An antibody Fv against ribosomal protein bS18

A glutamate on a short stretch of helix sits amid the binding site, with an arginine one turn along and loops on either side. The target is small ribosomal subunit protein bS18 from Candidatus Roizmanbacteria, possibly just one domain of it. All structures and binding effects here are computed, not measured.

Target sequence: MARGDYFKTHNIQPSYKDPEVLARFITPRGKIIPKDKSGLTAKNQRVVTQQIKYARFLNLLPYTSYQQEHLRHLRKSQVVV

Starting Fv: VH: QVQLVETGGGLVQPGGSLRLSCEASEITISKYMMTWVRQAPGKGLEWVSLIYSSGITDLSDSLKGRFTVSRDNSKNTMNLEMNSLRAGDTAVYYCARLKRGIWYYLDVWGQGTTVTVSS VL: AIQLTQSPSSLSASVGDRVTITCQATHDDDILINWYQQKPGKAPKLLIYDTDKLQTGVPSRFSGSGFGTTFTFTISSLQPEDIATYFCHQIYREETIFGPGTKVEIK

Here is the predicted structure of the unmutated complex.
Amino acid sequence: MARGDYFKTHNIQPSYKDPEVLARFITPRGKIIPKDKSGLTAKNQRVVTQQIKYARFLNLLPYTSYQQEHLRHLRKSQVVV
Amino acid sequence: QVQLVETGGGLVQPGGSLRLSCEASEITISKYMMTWVRQAPGKGLEWVSLIYSSGITDLSDSLKGRFTVSRDNSKNTMNLEMNSLRAGDTAVYYCARLKRGIWYYLDVWGQGTTVTVSS
Amino acid sequence: AIQLTQSPSSLSASVGDRVTITCQATHDDDILINWYQQKPGKAPKLLIYDTDKLQTGVPSRFSGSGFGTTFTFTISSLQPEDIATYFCHQIYREETIFGPGTKVEIK
Repeated sequence: MARGDYFKTHNIQPSYKDPEVLARFITPRGKIIPKDKSGLTAKNQRVVTQQIKYARFLNLLPYTSYQQEHLRHLRKSQVVV
Repeated sequence: QVQLVETGGGLVQPGGSLRLSCEASEITISKYMMTWVRQAPGKGLEWVSLIYSSGITDLSDSLKGRFTVSRDNSKNTMNLEMNSLRAGDTAVYYCARLKRGIWYYLDVWGQGTTVTVSS
Repeated sequence: AIQLTQSPSSLSASVGDRVTITCQATHDDDILINWYQQKPGKAPKLLIYDTDKLQTGVPSRFSGSGFGTTFTFTISSLQPEDIATYFCHQIYREETIFGPGTKVEIK
């Protein structure tokens, strides 16, 4: 059974005021999960994207470059003598 | 030091109900995401539920309709209401706190409370 | 469905041996893996978070690494107190996902 839209299922709206909930729709690199993987309706995908960008502006969620440095560090740490 | 203590476990008949509580000390529980995780005897860890700092809740799909998670901020507790209990719900139930470094992890666990469902 | 697997499911090693456990994920969305230790009759304890970061108070003989879908947990020199089951873990979307565990014993 395919999973329904998270926000419809919980009867809530996507909001920058709930950055922990929005974080479900980003990867550790901070990339926003695309609609074909998110399970969201087209409307809620657009709103989630908008709210994540607003949360980033308010410093409540990280931008991609911040987490990209951590991933590069993990790759470098695998080079062991 | 941060501590989580689960209470409310016990022996219950199939179809019965039980309420677990997770009391936190040294932290304000409503500032954190909190989770219930269970472990059947001799088995691995299975996620049960999550409550966000905002109060929004998630449950494992297999437990929806039978279990409810909630928080009482005045008592600094997270609760798990379990209904229509089955033998497969027999487990040690842990509460745990989520923290975020780059991503999420469970940094503090309670000692667990045992639920036994037997006829 | 998203899953974590672990190999081996169990192992026995001598005190002082290097022990390695592998965790494999079924998806590739730039995941980070946490590692927990569970001694018999006890609650799980966090050892490693964000793939390679050591939790405060955890001995330096424990380490983690990996990227993509394959992650490794290592005990550089096995001690008697390390007898436990080790679980890998991630949070993906709405789900908290655990590996099946690896039981480590002393010969």

Numbering runs sequentially along each chain, without an antibody scheme. Binder residues are marked heavy or light, and the rest belong to the target. The glutamate is Glu20 and the arginine Arg24. Each step is compared with the baseline, the best design up to that point.

The heavy Y52R variant, altered in CDR-H2, shows better predicted binding. The tyrosine lies against Glu20, Val21 and Arg24 and hydrogen bonds to Arg24. With arginine the pose shifts: it still rests on Glu20 and Val21, but hydrogen bonds to Tyr6 and the Glu20 backbone. Those bonds and a positive charge near the glutamate plausibly outweigh the like charge of Arg24 and the salt bridges lost from heavy Asp58 and light Glu95. This becomes the baseline.

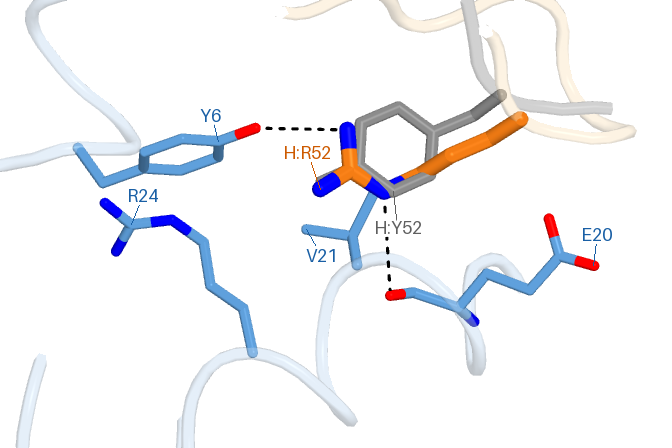
Heavy Y52R, with the old side chain in gray, the new one in orange, and target Tyr6, Glu20, Val21 and Arg24 in blue. These views use one predicted model apiece and draw its polar contacts as dashes; the text goes by what most predictions agree on, which may be fewer bonds.

With light D30L and R93H together, in silico affinity declines sharply relative to the baseline. In CDR-L1, leucine keeps contact with Arg29 but gives up the aspartate's hydrogen bond to Thr27. In CDR-L3, histidine trades the arginine's bonds to the Lys37 and Ser38 backbone for one to the Arg24 backbone and packing on Phe25 and Ile33. Either loss could be responsible.

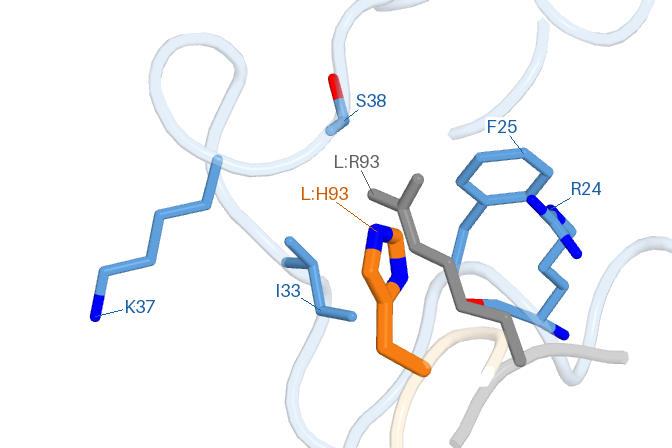
Light R93H with target Arg24, Phe25, Ile33, Lys37 and Ser38.

Heavy Y32H appears detrimental to modelled binding. This CDR-H1 tyrosine only grazes Glu20, and histidine makes no lasting contact. A few contacts form elsewhere, so the interface does not readily explain the decline.

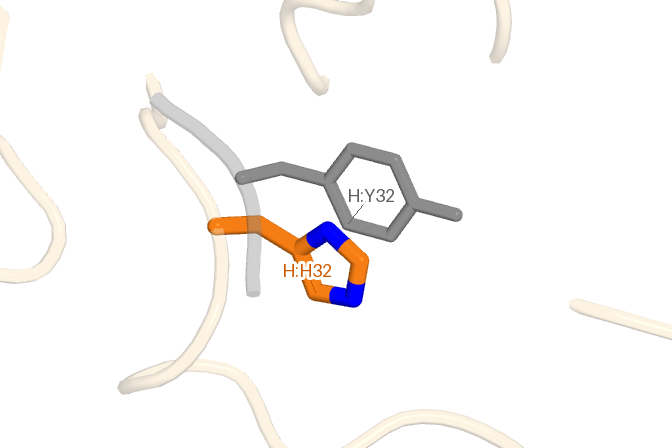
Heavy Y32H, with no target residue near enough to draw.

The heavy S53T variant of the binder is predicted to lose affinity. Serine in CDR-H2 hydrogen bonds to Glu20 through both backbone and side chain. Threonine keeps both bonds and adds packing. Its extra methyl group may fit poorly, though no lost contact shows this.

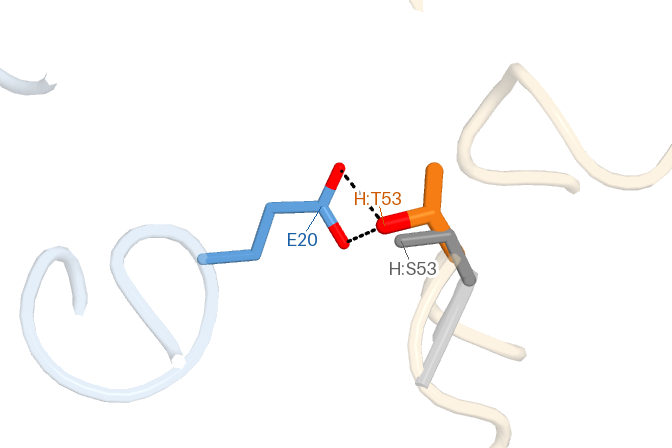
Heavy S53T with target Glu20.

If heavy I56A and D58E are made, binding is expected to be much poorer. Alanine cannot reach Ile12 and Val21, which the isoleucine covers. The longer glutamate keeps the aspartate's hydrogen bond to Tyr6 but not the one to His10, and heavy Thr57 lets go of His10 too. This end of CDR-H2 seems to loosen, with neither swap isolated as the cause.

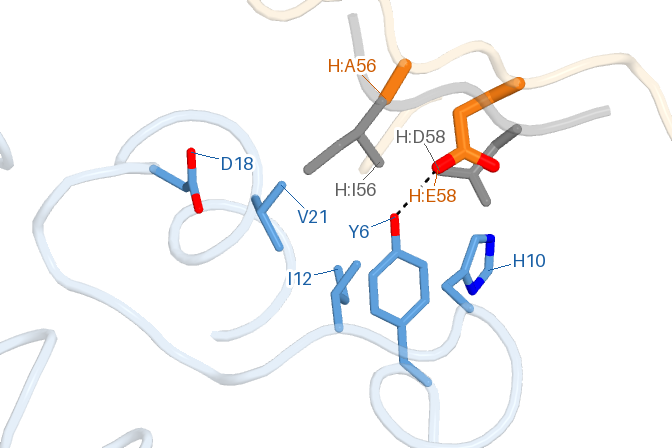
Heavy I56A and D58E with target Tyr6, His10, Ile12 and Val21.

The variant pairing heavy R52K with light E94D shows essentially unchanged predicted binding. Lysine loses the bond to Tyr6 but holds the Glu20 backbone and packs on Glu20 and Val21. In CDR-L3, aspartate preserves the salt bridge to Arg24. Both swaps conserve charge, which may be why they are tolerated. The baseline stays.

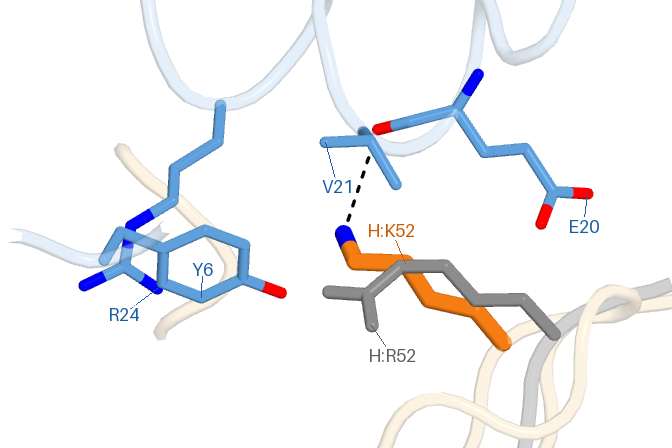
Heavy R52K with target Tyr6, Glu20, Val21 and Arg24.

With heavy T57R and R100Q, computed affinity is on par with the baseline, and neither is kept. Heavy position 57 bonds to His10 through its backbone, which arginine does equally well. In CDR-H3, glutamine drops the old arginine's contact with Pro62, suggesting that this contact adds little.

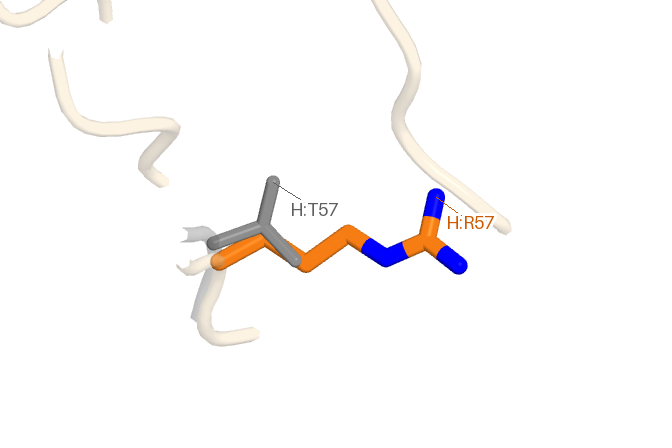
Heavy T57R, with no target residue within drawing range.

Heavy R52Y combined with I102Y appears harmful to predicted binding. The restored tyrosine regains its bond to Arg24 but forfeits those to Tyr6 and the Glu20 backbone. In CDR-H3, heavy Tyr102 reaches Gln67 and His70, where isoleucine merely brushes Pro28. The first step suggests that the reversion is the cost, and the new contacts do not rescue the pair.

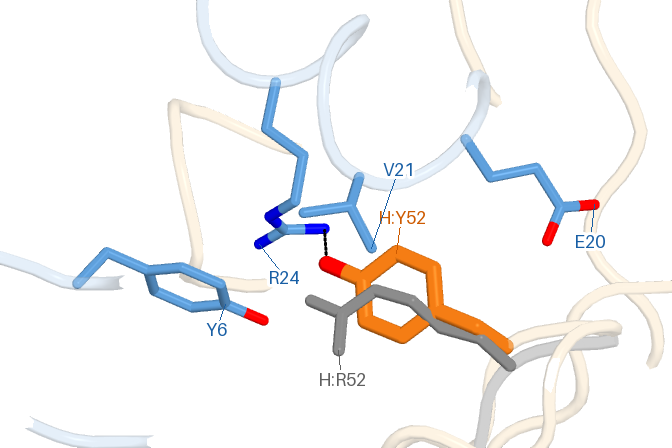
Heavy R52Y with target Tyr6, Glu20, Val21 and Arg24.

The heavy W103Y variant loses affinity in the model. The CDR-H3 tryptophan spreads across Ala23, Ile26 and Pro28. Tyrosine keeps Pro28 and hydrogen bonds to the Ala23 backbone, but leaves Ile26. This nonpolar patch seems to reward a broad ring more than an added polar bond.

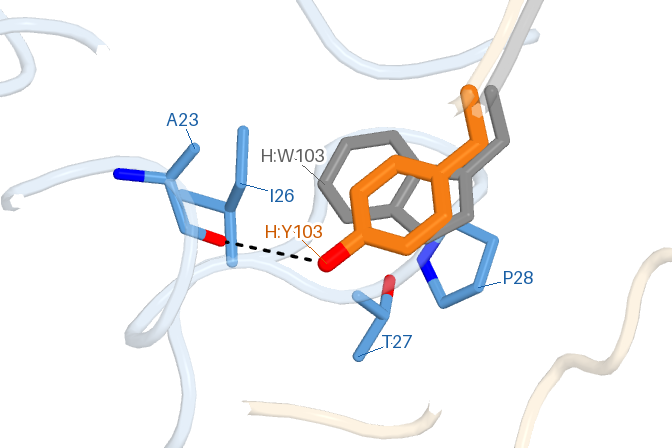
Heavy W103Y with target Ala23, Ile26, Thr27 and Pro28.

If heavy M33H is made, binding is predicted to be far poorer. Both side chains pack on Glu20 from CDR-H1, but with histidine, heavy Arg52 and Ser53 each lose a hydrogen bond to that residue. A rigid ring probably disturbs neighbours that the flexible methionine accommodates.

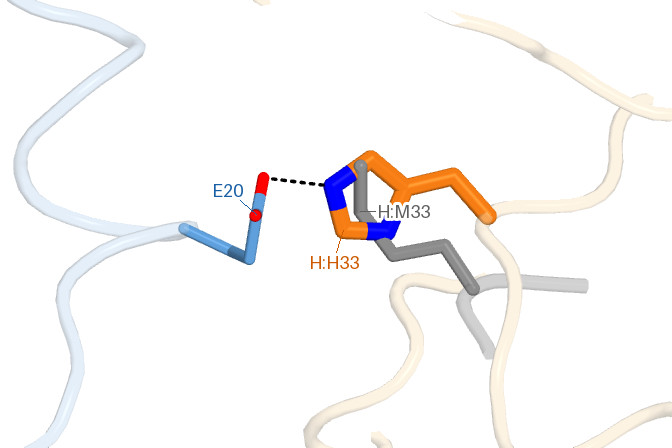
Heavy M33H with target Glu20.

The heavy R52L variant shows poorer computed binding. Leucine retains the packing on Glu20 and Val21 but makes neither of arginine's hydrogen bonds, and light Glu94 loses its salt bridge to Arg24. Taken with tyrosine and lysine, this suggests that the position needs a long, positive hydrogen bond donor as well as bulk.

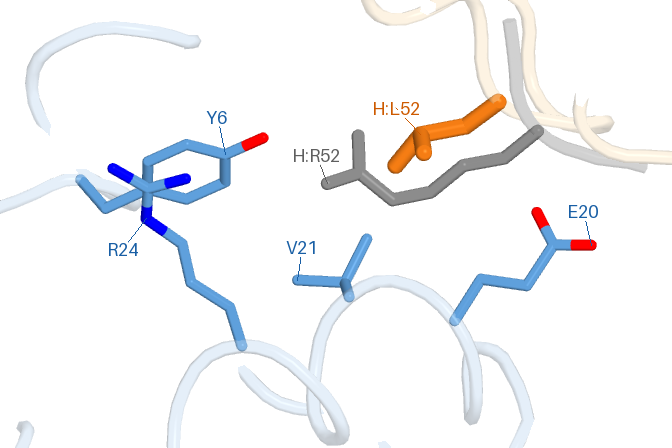
Heavy R52L with target Tyr6, Glu20, Val21 and Arg24.

In silico, the light R93D variant's affinity falls far below the baseline. An acid might seem a better neighbour for Arg24, but the short aspartate hardly meets it or Ile33, and the bonds to the Lys37 and Ser38 backbone disappear. Histidine loses those bonds too, so arginine's reach probably matters more than the charge repulsion.

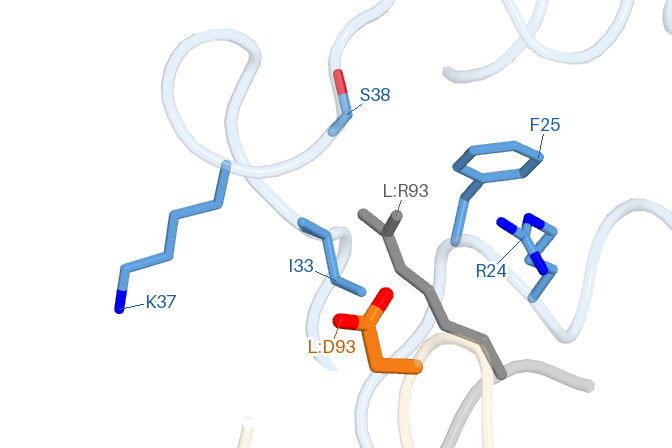
Light R93D with target Arg24, Ile33, Lys37 and Ser38.

Heavy Y104R appears inconsequential for predicted binding and is not kept. The CDR-H3 tyrosine only skims Glu20 and Ala23, whereas arginine packs on Pro28 and bonds to its backbone. Heavy Trp103 meanwhile moves from Ile26 and Pro28 to Pro19 and Glu20, so gains and losses may cancel.

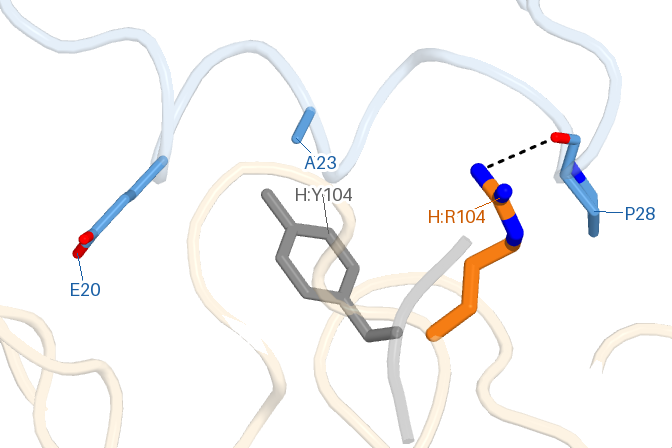
Heavy Y104R with target Glu20, Ala23 and Pro28.

The heavy S54D variant is predicted to lose a great deal of affinity. This CDR-H2 serine sits at the fringe of Asp18 and Glu20. With aspartate the complex cannot be placed reliably, so the new contacts are unknown. Repulsion from the two target acids is a reasonable inference.

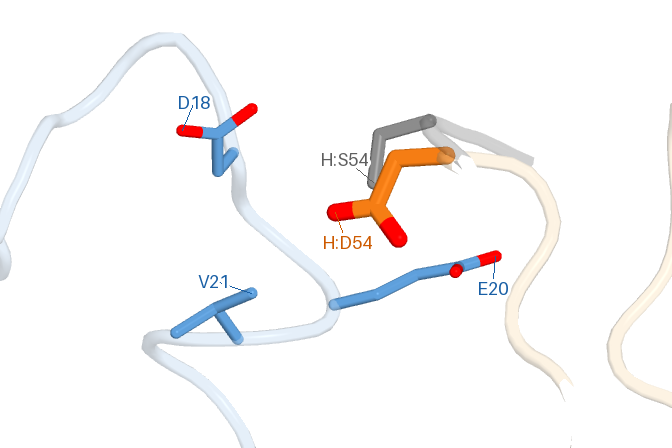
Heavy S54D with target Asp18, Glu20 and Val21.

If heavy S54K and I56V are made, binding is expected to be better. Lysine extends beyond serine's reach to pack on Asp18 and hydrogen bond to the Lys17 backbone, while valine keeps isoleucine's contacts with Ile12 and Val21. A positive charge by the acidic patch fits the aspartate result, although neither swap is tested alone. Both join the baseline.

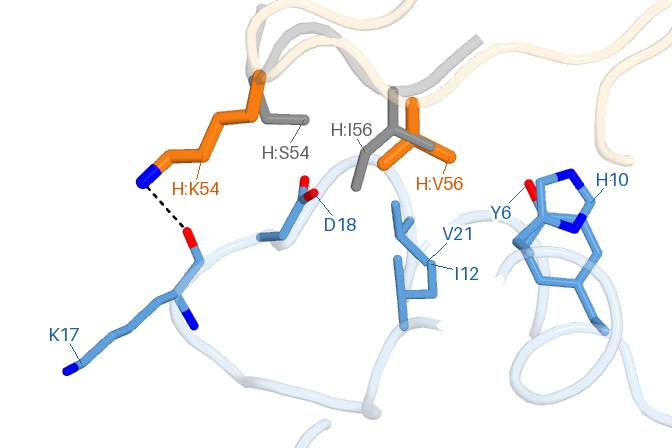
Heavy S54K and I56V with target Ile12, Lys17, Asp18 and Val21.

The heavy I29L variant shows no real change in modelled binding. Neither side chain at this CDR-H1 position holds a contact with the target, and the two are chemically alike. The baseline keeps isoleucine.

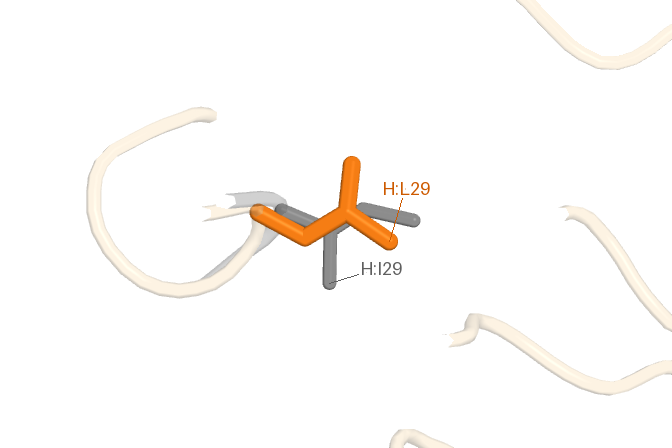
Heavy I29L, with no target residue close enough to show.

With heavy S53Y and light E94N, computed affinity declines steeply. Tyrosine keeps the backbone bond to Glu20 but loses serine's side-chain bond, and neutral asparagine touches Arg24 without the glutamate's salt bridge. New salt bridges from heavy Lys54 to Asp18 and heavy Asp58 to Arg24 do not make up the difference. Either swap could carry the cost.

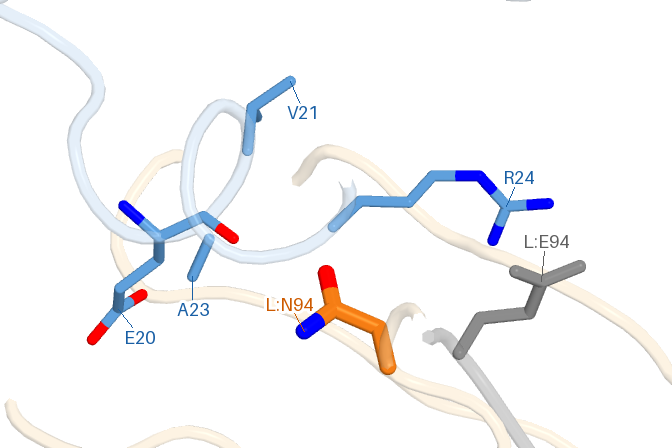
Light E94N with target Glu20, Val21, Ala23 and Arg24.

The best design carries heavy Y52R, S54K and I56V. It is predicted to bind far better than the start, with moderate confidence in the modelled interface.

Final Fv: VH: QVQLVETGGGLVQPGGSLRLSCEASEITISKYMMTWVRQAPGKGLEWVSLIRSKGVTDLSDSLKGRFTVSRDNSKNTMNLEMNSLRAGDTAVYYCARLKRGIWYYLDVWGQGTTVTVSS VL: AIQLTQSPSSLSASVGDRVTITCQATHDDDILINWYQQKPGKAPKLLIYDTDKLQTGVPSRFSGSGFGTTFTFTISSLQPEDIATYFCHQIYREETIFGPGTKVEIK

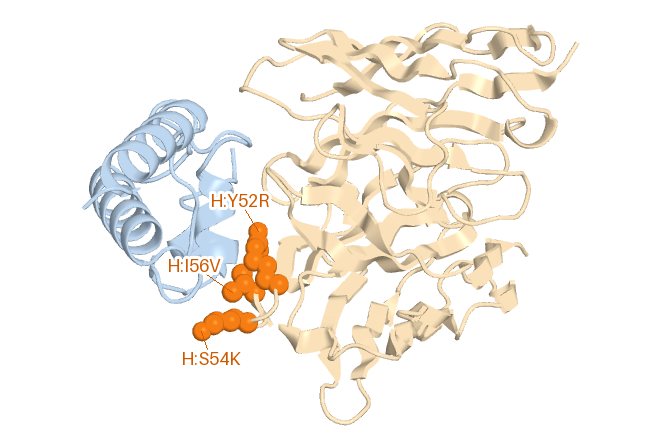
The final complex, with the target pale blue, the binder pale orange, and side chains that differ from the start as orange spheres.

The predictions favor a binder that surrounds Asp18 and Glu20 with long positive side chains at heavy 52 and 54, a small serine at heavy 53 and a flexible methionine at heavy 33. They also favor a branched nonpolar residue at heavy 56 over Ile12 and Val21, and tryptophan at heavy 103 across Ala23, Ile26 and Pro28. Light Arg93 is preferred for its reach to the Lys37 backbone. On evidence from paired swaps only, heavy Asp58 is worth keeping for Tyr6 and His10, as is an acid at light 94 for Arg24. The changes they disfavor are an acid at heavy 54 or light 93, a neutral residue at heavy 52, added bulk at heavy 53, histidine at heavy 32 or 33, and a smaller ring at heavy 103.